User: The target is a Clp R domain-containing protein from Actinomycetota: MFERFTEGARQVVVLAQDEARKLCHHYIGTEHLLLGLLVEGRGPAAQVLDERGLRAADLRRRILLIVGGEGLDPEALATLGIDLDEVRRATESAFGPGALDSTGRKPPTGHIPFTPRAKKVLELSLREAQRLQHGSIGTGHILLGLIREGKGVAAKVLADVGCDLDGLRDDITRMIEPTTE

The starting binder is a nanobody: QVQLVESGGGLVQAGGSLTLSCVASGRLFELLTMGWFRQAPGKEREFVAAISGITGSTNYADSVKGRFTISRDDAKNTVYLQMNSLKPEETAVYYCAASESVTVSPRDRDYDYWGQGTQVTVSS

Here is the predicted structure of the unmutated complex.
């Protein structure tokens, strides 16, 4: 009815913001939500990802290879589902004119906006909780939303490491549904 | 914790317009559902409008549909209530509210944080 993020799911979002800041990214993308799931480390999403050998350090490296040092490559931005003018406007609204023009720029301070695809992941996590008739949105639902979104940097990273997304979806669904035995 | 500060209240003539603002402190404003409630003297607090941060879905009390518009600016941690065609019976203290629920609700018990309110007075 009035679904809420669990404390673990809220922590994932906090950690995603922290990961974006550490990478000197001025946005929270699907890739940062994926890192947040792994760094949070305690919920069902982390457990399923860990069982598949996914490690935050390896994914962080792959993320940097995709988005590069500046994160402004048009192909990478299309993978994020971001219009370059929107990213510039959001970043410059938060950090002032010219924030995106600095090579070797410092970590952002203050508000870091979600990309449209990351916001879609969070919306889809609500839809997954509703579909499963769960009253709360946990880390497993965020992982399901991330898989369902399917087109962001997180999805590309998972595909690049050969992750079986159908199997991942089945494993996390099984873990967060009640056992019928 | 989330702290909410309303502004923009005041005196306005019937038929007039007014925009209320509410600035939220704290992290993760985008995850909050923001709402407006109002309370006239001697009456119970009633729902006006709400907007989800995650879905963008809105809900309006029937009495204000078509005249009031809720919106939000996540970069400024701010929710707005644009009130048009105001009526004298809409004189009340208007409260900003926030819920950690990602869905909109018309019930004040579903909101976790509240502002101190701003007075709106609609004169004849």
């Amino acid at each position: 009815m009035f679904e809420r993020f669990t404390e673990g799911a809220r922590q994932v979002v906090v950690l995603a913001q922290d990961e974006a800041r550490k990478l000197c990214h001025h946005y929270i993308g699907t890739e940062h939500l994926l890192l947040g799931l792994l760094v949070e480390g305690r919920g069902p999403a982390a457990q399923v990802l860990d069982e598949r050998g996914l490690r935050a350090a390896d994914l962080r490296r792959r993320i940097l290879l995709i988005v590069g040092g500046e994160g402004l490559d048009p192909e990478a931005l299309a993978t994020l589902g971001i219009d370059l003018d929107e990213v510039r406007r959001a970043t410059e609204s938060a950090f002032g004119p010219g924030a995106l023009d600095s090579t070797g720029r410092k970590p952002p301070t203050g508000h870091i906006p979600f990309t449209p695809r990351a916001k879609k992941v969070l919306e889809l996590s609500l839809r997954e909780a509703q579909r499963l008739q769960h009253g709360s949105i946990g880390t497993g639902h965020i992982l399901l939303g991330l898989i369902r979104e399917g087109k962001g940097v997180a999805a590309k990273v998972l595909a690049d490491v050969g992750c079986d997304l159908d199997g991942l979806r089945d494993d996390i669904t099984r873990m967060i549904e009640p056992t019928t035995e | 914790q989330v702290q909410l500060v309303e502004s923009g209240g005041g005196l306005v003539q019937a038929g007039g317009s007014l925009t209320l603002s509410c600035v939220a402190s704290g992290r993760l404003f985008e995850l909050l559902t923001m709402g407006w409630f109002r309370q006239a003297p001697g009456k119970e607090r009633e729902f006006v409008a709400a907007i989800s941060g995650i879905t963008g879905s809105t809900n309006y009390a029937d009495s204000v549909k078509g005249r009031f518009t809720i919106s939000r600016d996540d970069a400024k941690n701010t929710v707005y209530l644009q009130m048009n065609s105001l009526k004298p019976e809409e004189t009340a203290v208007y409260y900003c509210a926030a819920s950690e629920s990602v869905t909109v609700s018309p019930r004040d018990r579903d909101y976790d944080y509240w502002g101190q309110g701003t007075q709106v007075t609609v004169s004849s």

Where do they meet?

Advisor: Numbering sequentially along each chain, the binder's CDR1 lies against the target helix carrying R10, V13 and V14. CDR2 reaches target L122 and E123, and CDR3 meets the target's N-terminal loop, F2 to F5. Every structure and binding outcome here is computed rather than measured.

User: I only want replacements predicted to improve binding. Does L31A qualify?

Advisor: It doesn't; predicted binding falls sharply. The binder's L31, in CDR1, rests on target F5 and V13, and with alanine the complex has no reliable modelled arrangement. This hydrophobic patch probably needs the larger side chain.

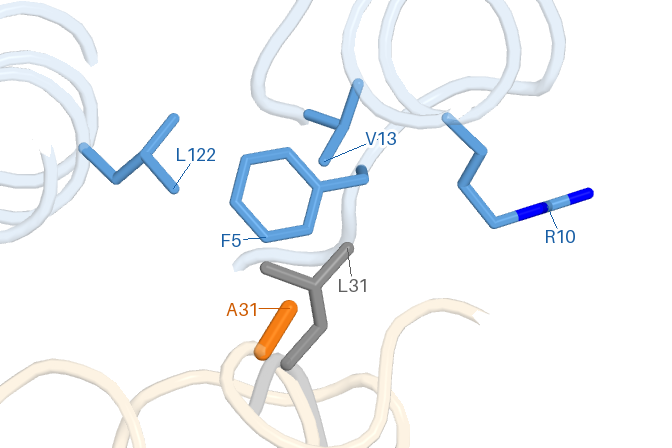
L31A beside target F5, R10, V13 and L122, with the old side chain gray, the new one orange and target residues blue. Throughout, dashed lines are the polar contacts of just the one model drawn; the text counts only contacts that most of the models share.

User: Does S99G enhance binding?

Advisor: No, it reduces predicted binding. This CDR3 serine only grazes target R4, and glycine makes no stable contact. So small a loss explains little, though glycine may loosen the loop.

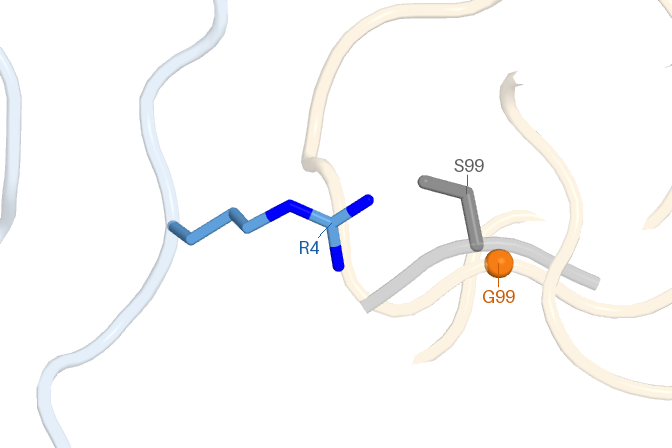
S99G with target R4.

User: Does V102N outperform the working design, still the starting sequence?

Advisor: It is predicted to underperform. In CDR3, V102 makes a backbone hydrogen bond with target E3 and packs against E3, F5, L126 and I137. Asparagine adds a second bond to E3 but, of that packing, retains only L126. A polar amide probably suits these largely greasy surroundings poorly.

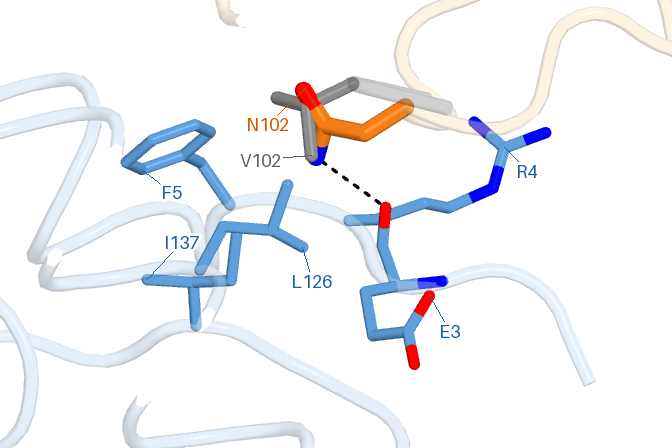
V102N with target E3, R4, F5, L126 and I137.

User: Does E30M qualify as an improvement?

Advisor: It qualifies; predicted binding goes up. The CDR1 glutamate hydrogen-bonds to target H111 and touches F114. Methionine gives up that bond but lies against F114, K119 and L122, suggesting that a flexible nonpolar chain fits better here. E30M enters the working design.

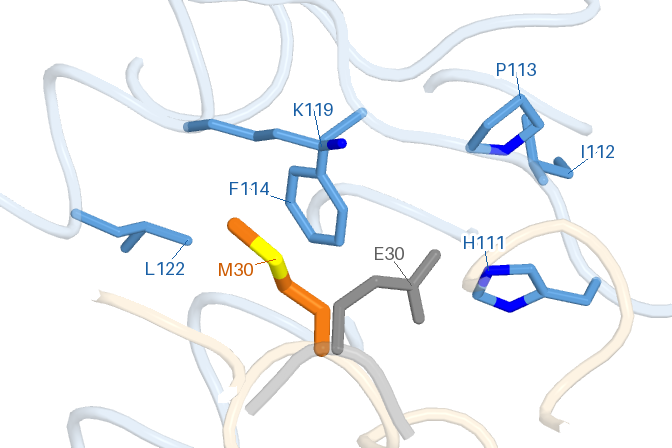
E30M with target H111, F114, K119 and L122.

User: Is binding enhanced by V102G?

Advisor: Yes, the model favors it. Valine's backbone bond to target E3 goes, and glycine only brushes E3, F5 and L126. However, the binder's nearby E100 gains a backbone bond with target F5 and packs against R10. Glycine may let CDR3 settle differently, which asparagine's bulk would not allow. The working design is now E30M/V102G.

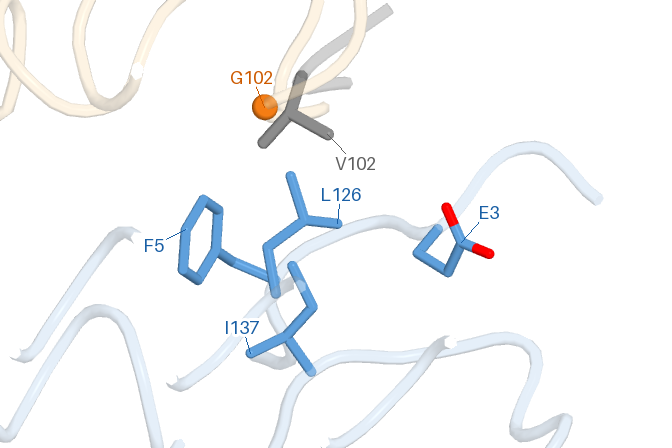
V102G with target E3, F5, L126 and I137.

User: Would S105R outperform that?

Advisor: No, it is expected to fall far short. The CDR3 serine sits against target F2. Arginine keeps that contact and hydrogen-bonds to the backbone of target M1, but two backbone bonds disappear: binder E100 to target F5, and binder D110 to target R4. The long side chain seems to disturb the loop's fit.

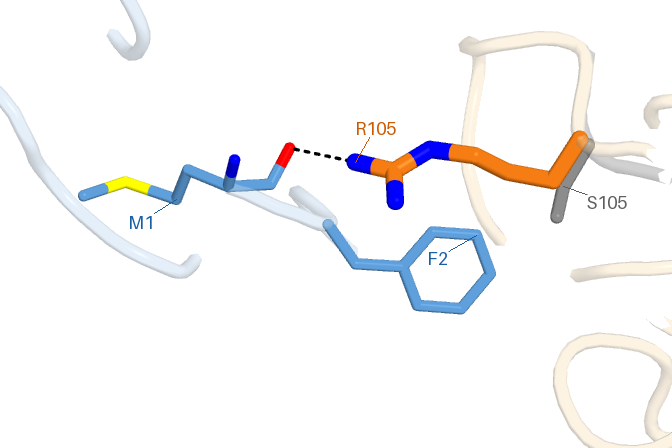
S105R with target M1 and F2.

User: Does S99K make the cut?

Advisor: It doesn't; predicted binding drops steeply. In the working design, S99 lies against target F2. Lysine finds no lasting partner, and the binder's E100 loses its backbone bond to F5 and its packing on R10. Since glycine also fares worse, serine may be the size that supports this loop.

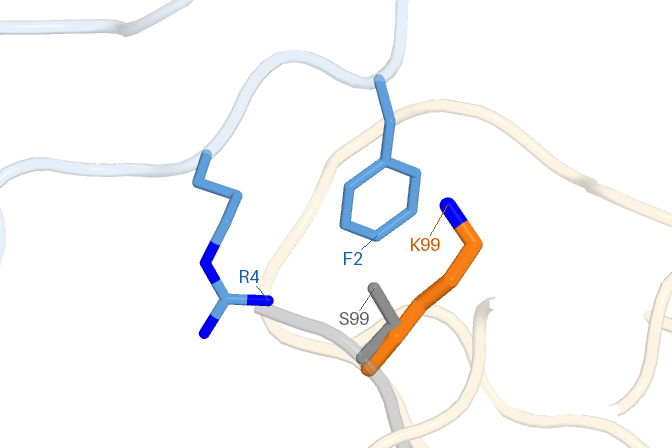
S99K with target F2 and R4.

User: Does S101K strengthen binding?

Advisor: No, it greatly weakens modelled binding. This CDR3 serine touches target F2 and hydrogen-bonds to the backbone of E3. Lysine does neither, merely skimming E3 and R4, and the bond from binder E100 to target F5 again goes. A short polar group apparently fits best this close to the target backbone.

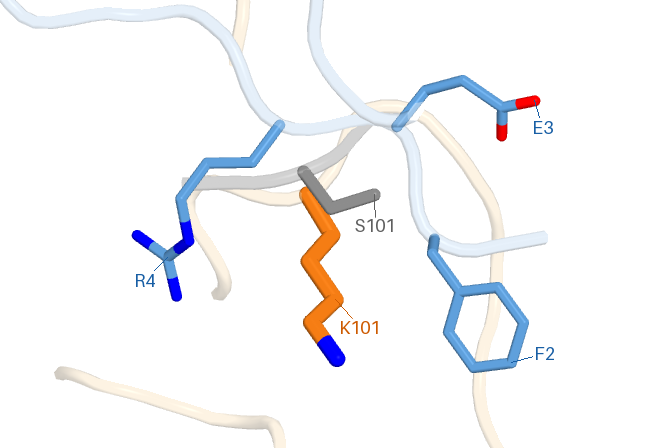
S101K with target F2, E3 and R4.

User: Is it fair to say D112T outperforms the working design?

Advisor: No, it underperforms badly in the prediction. The binder's D112, late in CDR3, forms a salt bridge with target R4, while neutral threonine holds no contact. Binder L28 also slips off target V13 and V14, so the charge pair may help position the whole nanobody.

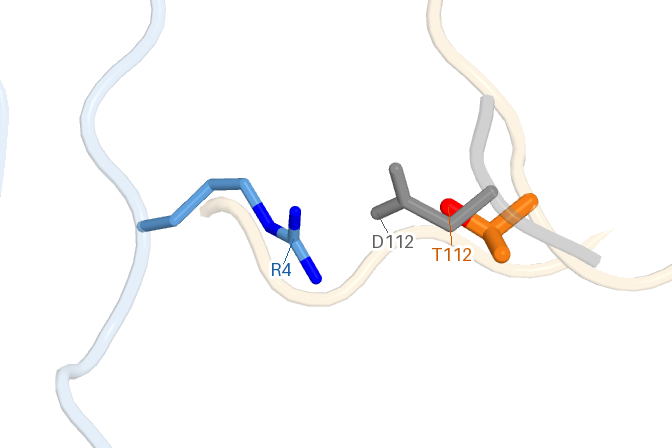
D112T with target R4.

User: Does T55V count as a gain?

Advisor: It doesn't; computed binding goes far down. In CDR2, threonine and valine both pack against target E123, although the neighboring binder I54 loses target L126. Removing a hydroxyl beside a charged residue may be costly, but the contacts don't clearly explain so large a drop.

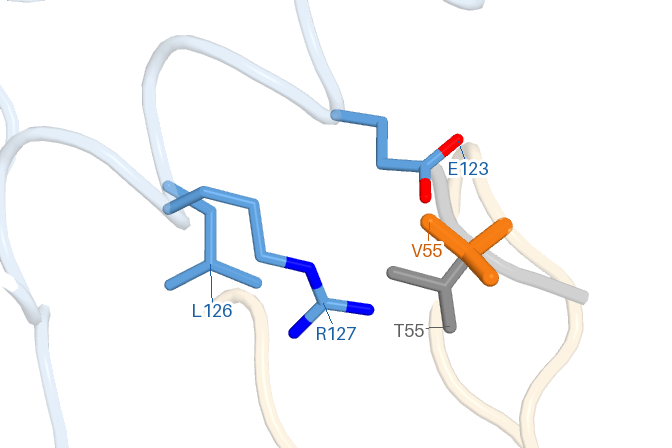
T55V with target E123, L126 and R127.

User: Does E100Y enhance binding?

Advisor: Yes, predicted binding improves greatly. The CDR3 glutamate has a backbone bond with target F5, plus packing and a salt bridge with R10. Tyrosine gives up the salt bridge, keeps the rest and adds packing against F5. An aromatic ring spanning phenylalanine and arginine appears to be worth more than the charge pair. The working design becomes E30M/E100Y/V102G.

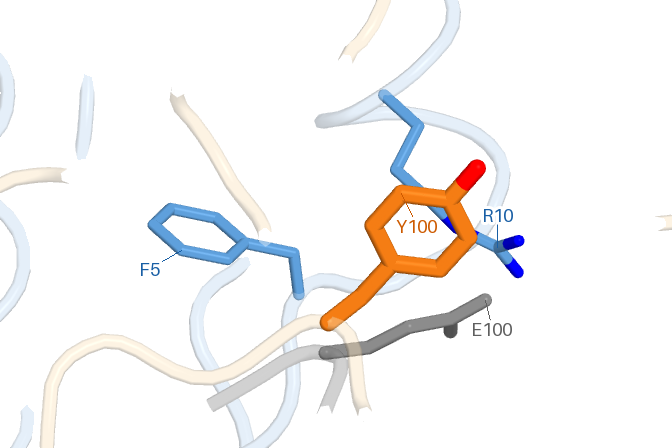
E100Y with target F5 and R10.

User: Does L28H outperform this version?

Advisor: No, it is modelled as much weaker. In CDR1, L28 covers target R10, V13 and V14. Histidine loses V13, and the adjacent binder R27 loses its backbone bond to target Q17. A flat, polar ring probably matches the two valines less well than leucine does.

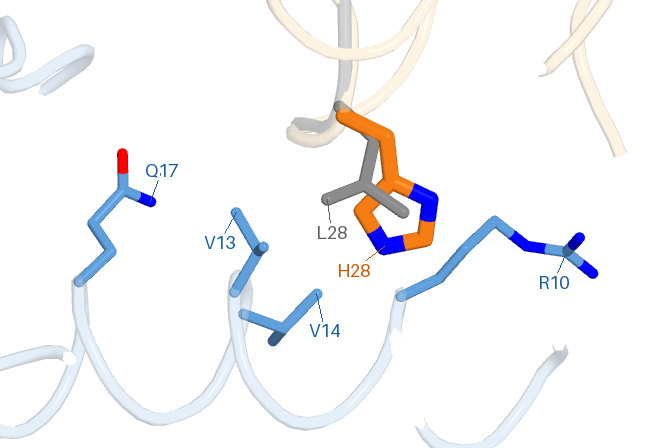
L28H with target R10, V13, V14 and Q17.

User: Does G102V, restoring the valine, qualify?

Advisor: It doesn't; predicted binding goes down. Where glycine hardly meets the target, valine regains the backbone bond with E3 and packs against F5 and L126. But binder Y100 loses its packing on target F5. Glycine comes out ahead with either glutamate or tyrosine at 100, perhaps because it leaves that residue room.

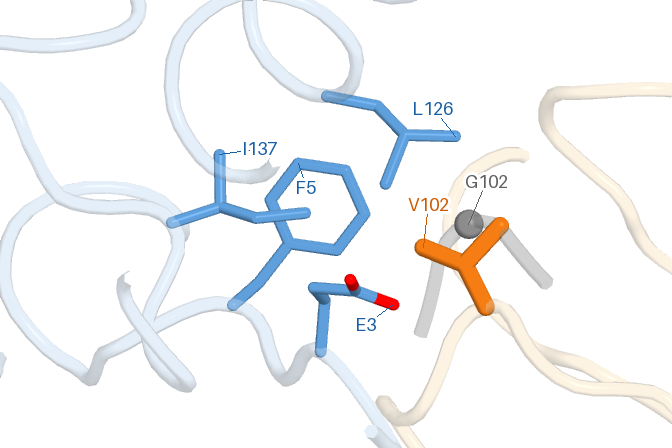
G102V with target E3, F5, L126 and I137.

User: Does Y100D improve binding?

Advisor: No, it reduces computed binding. Aspartate keeps the backbone bond with target F5 and forms a salt bridge with R10, but loses tyrosine's packing against both. Both acidic residues trail tyrosine here, which suggests that covering this surface matters more than matching its charge.

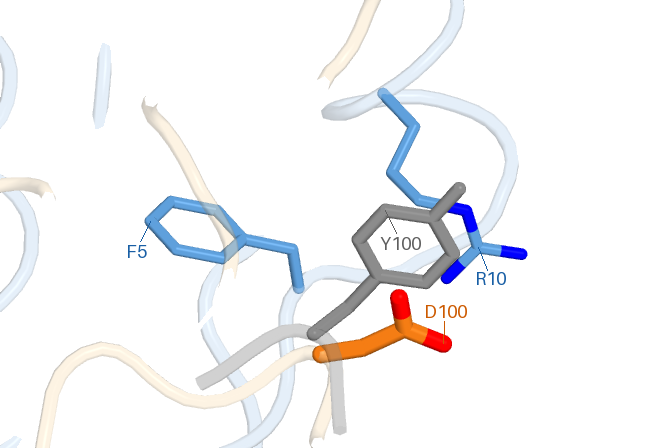
Y100D with target F5 and R10.

User: Does T55K outperform the working design?

Advisor: Predicted performance is on par. Lysine trades threonine's packing on target E123 for a salt bridge with it, but also approaches the positive target R127, so attraction and repulsion may cancel. Together with the valine result, this suggests the position prefers a polar side chain. Threonine stays.

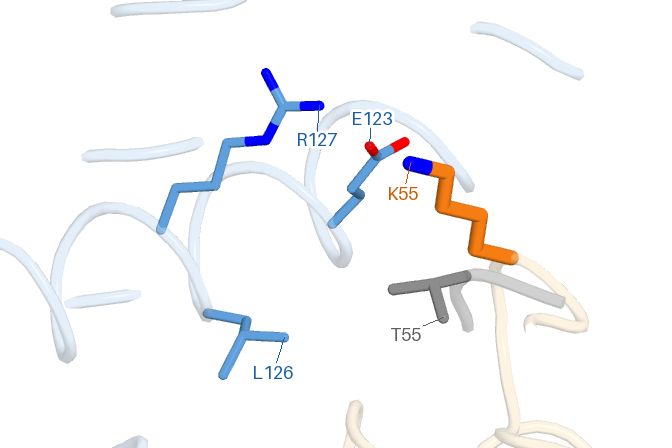
T55K with target E123, L126 and R127.

User: Which design is best overall?

Advisor: E30M/E100Y/V102G, predicted to bind far better than the start, with a confidently modelled interface: QVQLVESGGGLVQAGGSLTLSCVASGRLFMLLTMGWFRQAPGKEREFVAAISGITGSTNYADSVKGRFTISRDDAKNTVYLQMNSLKPEETAVYYCAASYSGTVSPRDRDYDYWGQGTQVTVSS

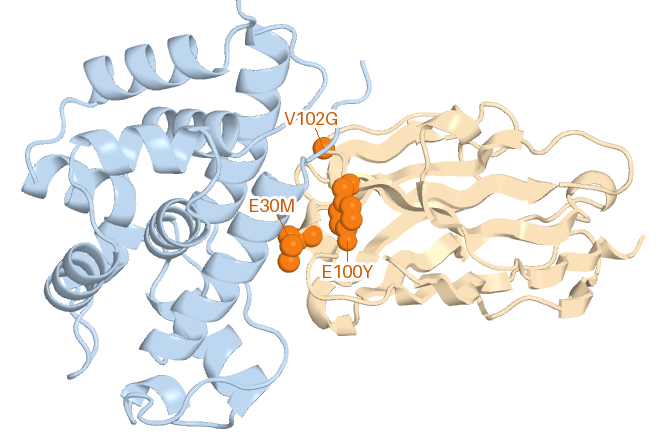
The whole final complex, with the target pale blue, the binder pale orange and side chains that differ from the start as orange spheres.

User: What does this target want from a binder?

Advisor: The predictions favor nonpolar cover from CDR1: leucines at binder positions 28 and 31 over target F5, R10, V13 and V14, and methionine at 30 against target F114. In CDR2, binder I54 lies on target F5, L122 and L126, and position 55 is best kept polar beside target E123.

In CDR3, they favor tyrosine at 100 against target F5 and R10, glycine at 102, small serines at 99, 101 and 105 around target F2, and aspartate at 112 paired with target R4.

They disfavor shrinking L31, putting histidine at 28 or valine at 55, removing the charge at 112, and replacing those serines with long, positive side chains. An added hydrogen bond or salt bridge is not enough for a predicted gain when it costs packing or the backbone pairing with target F5.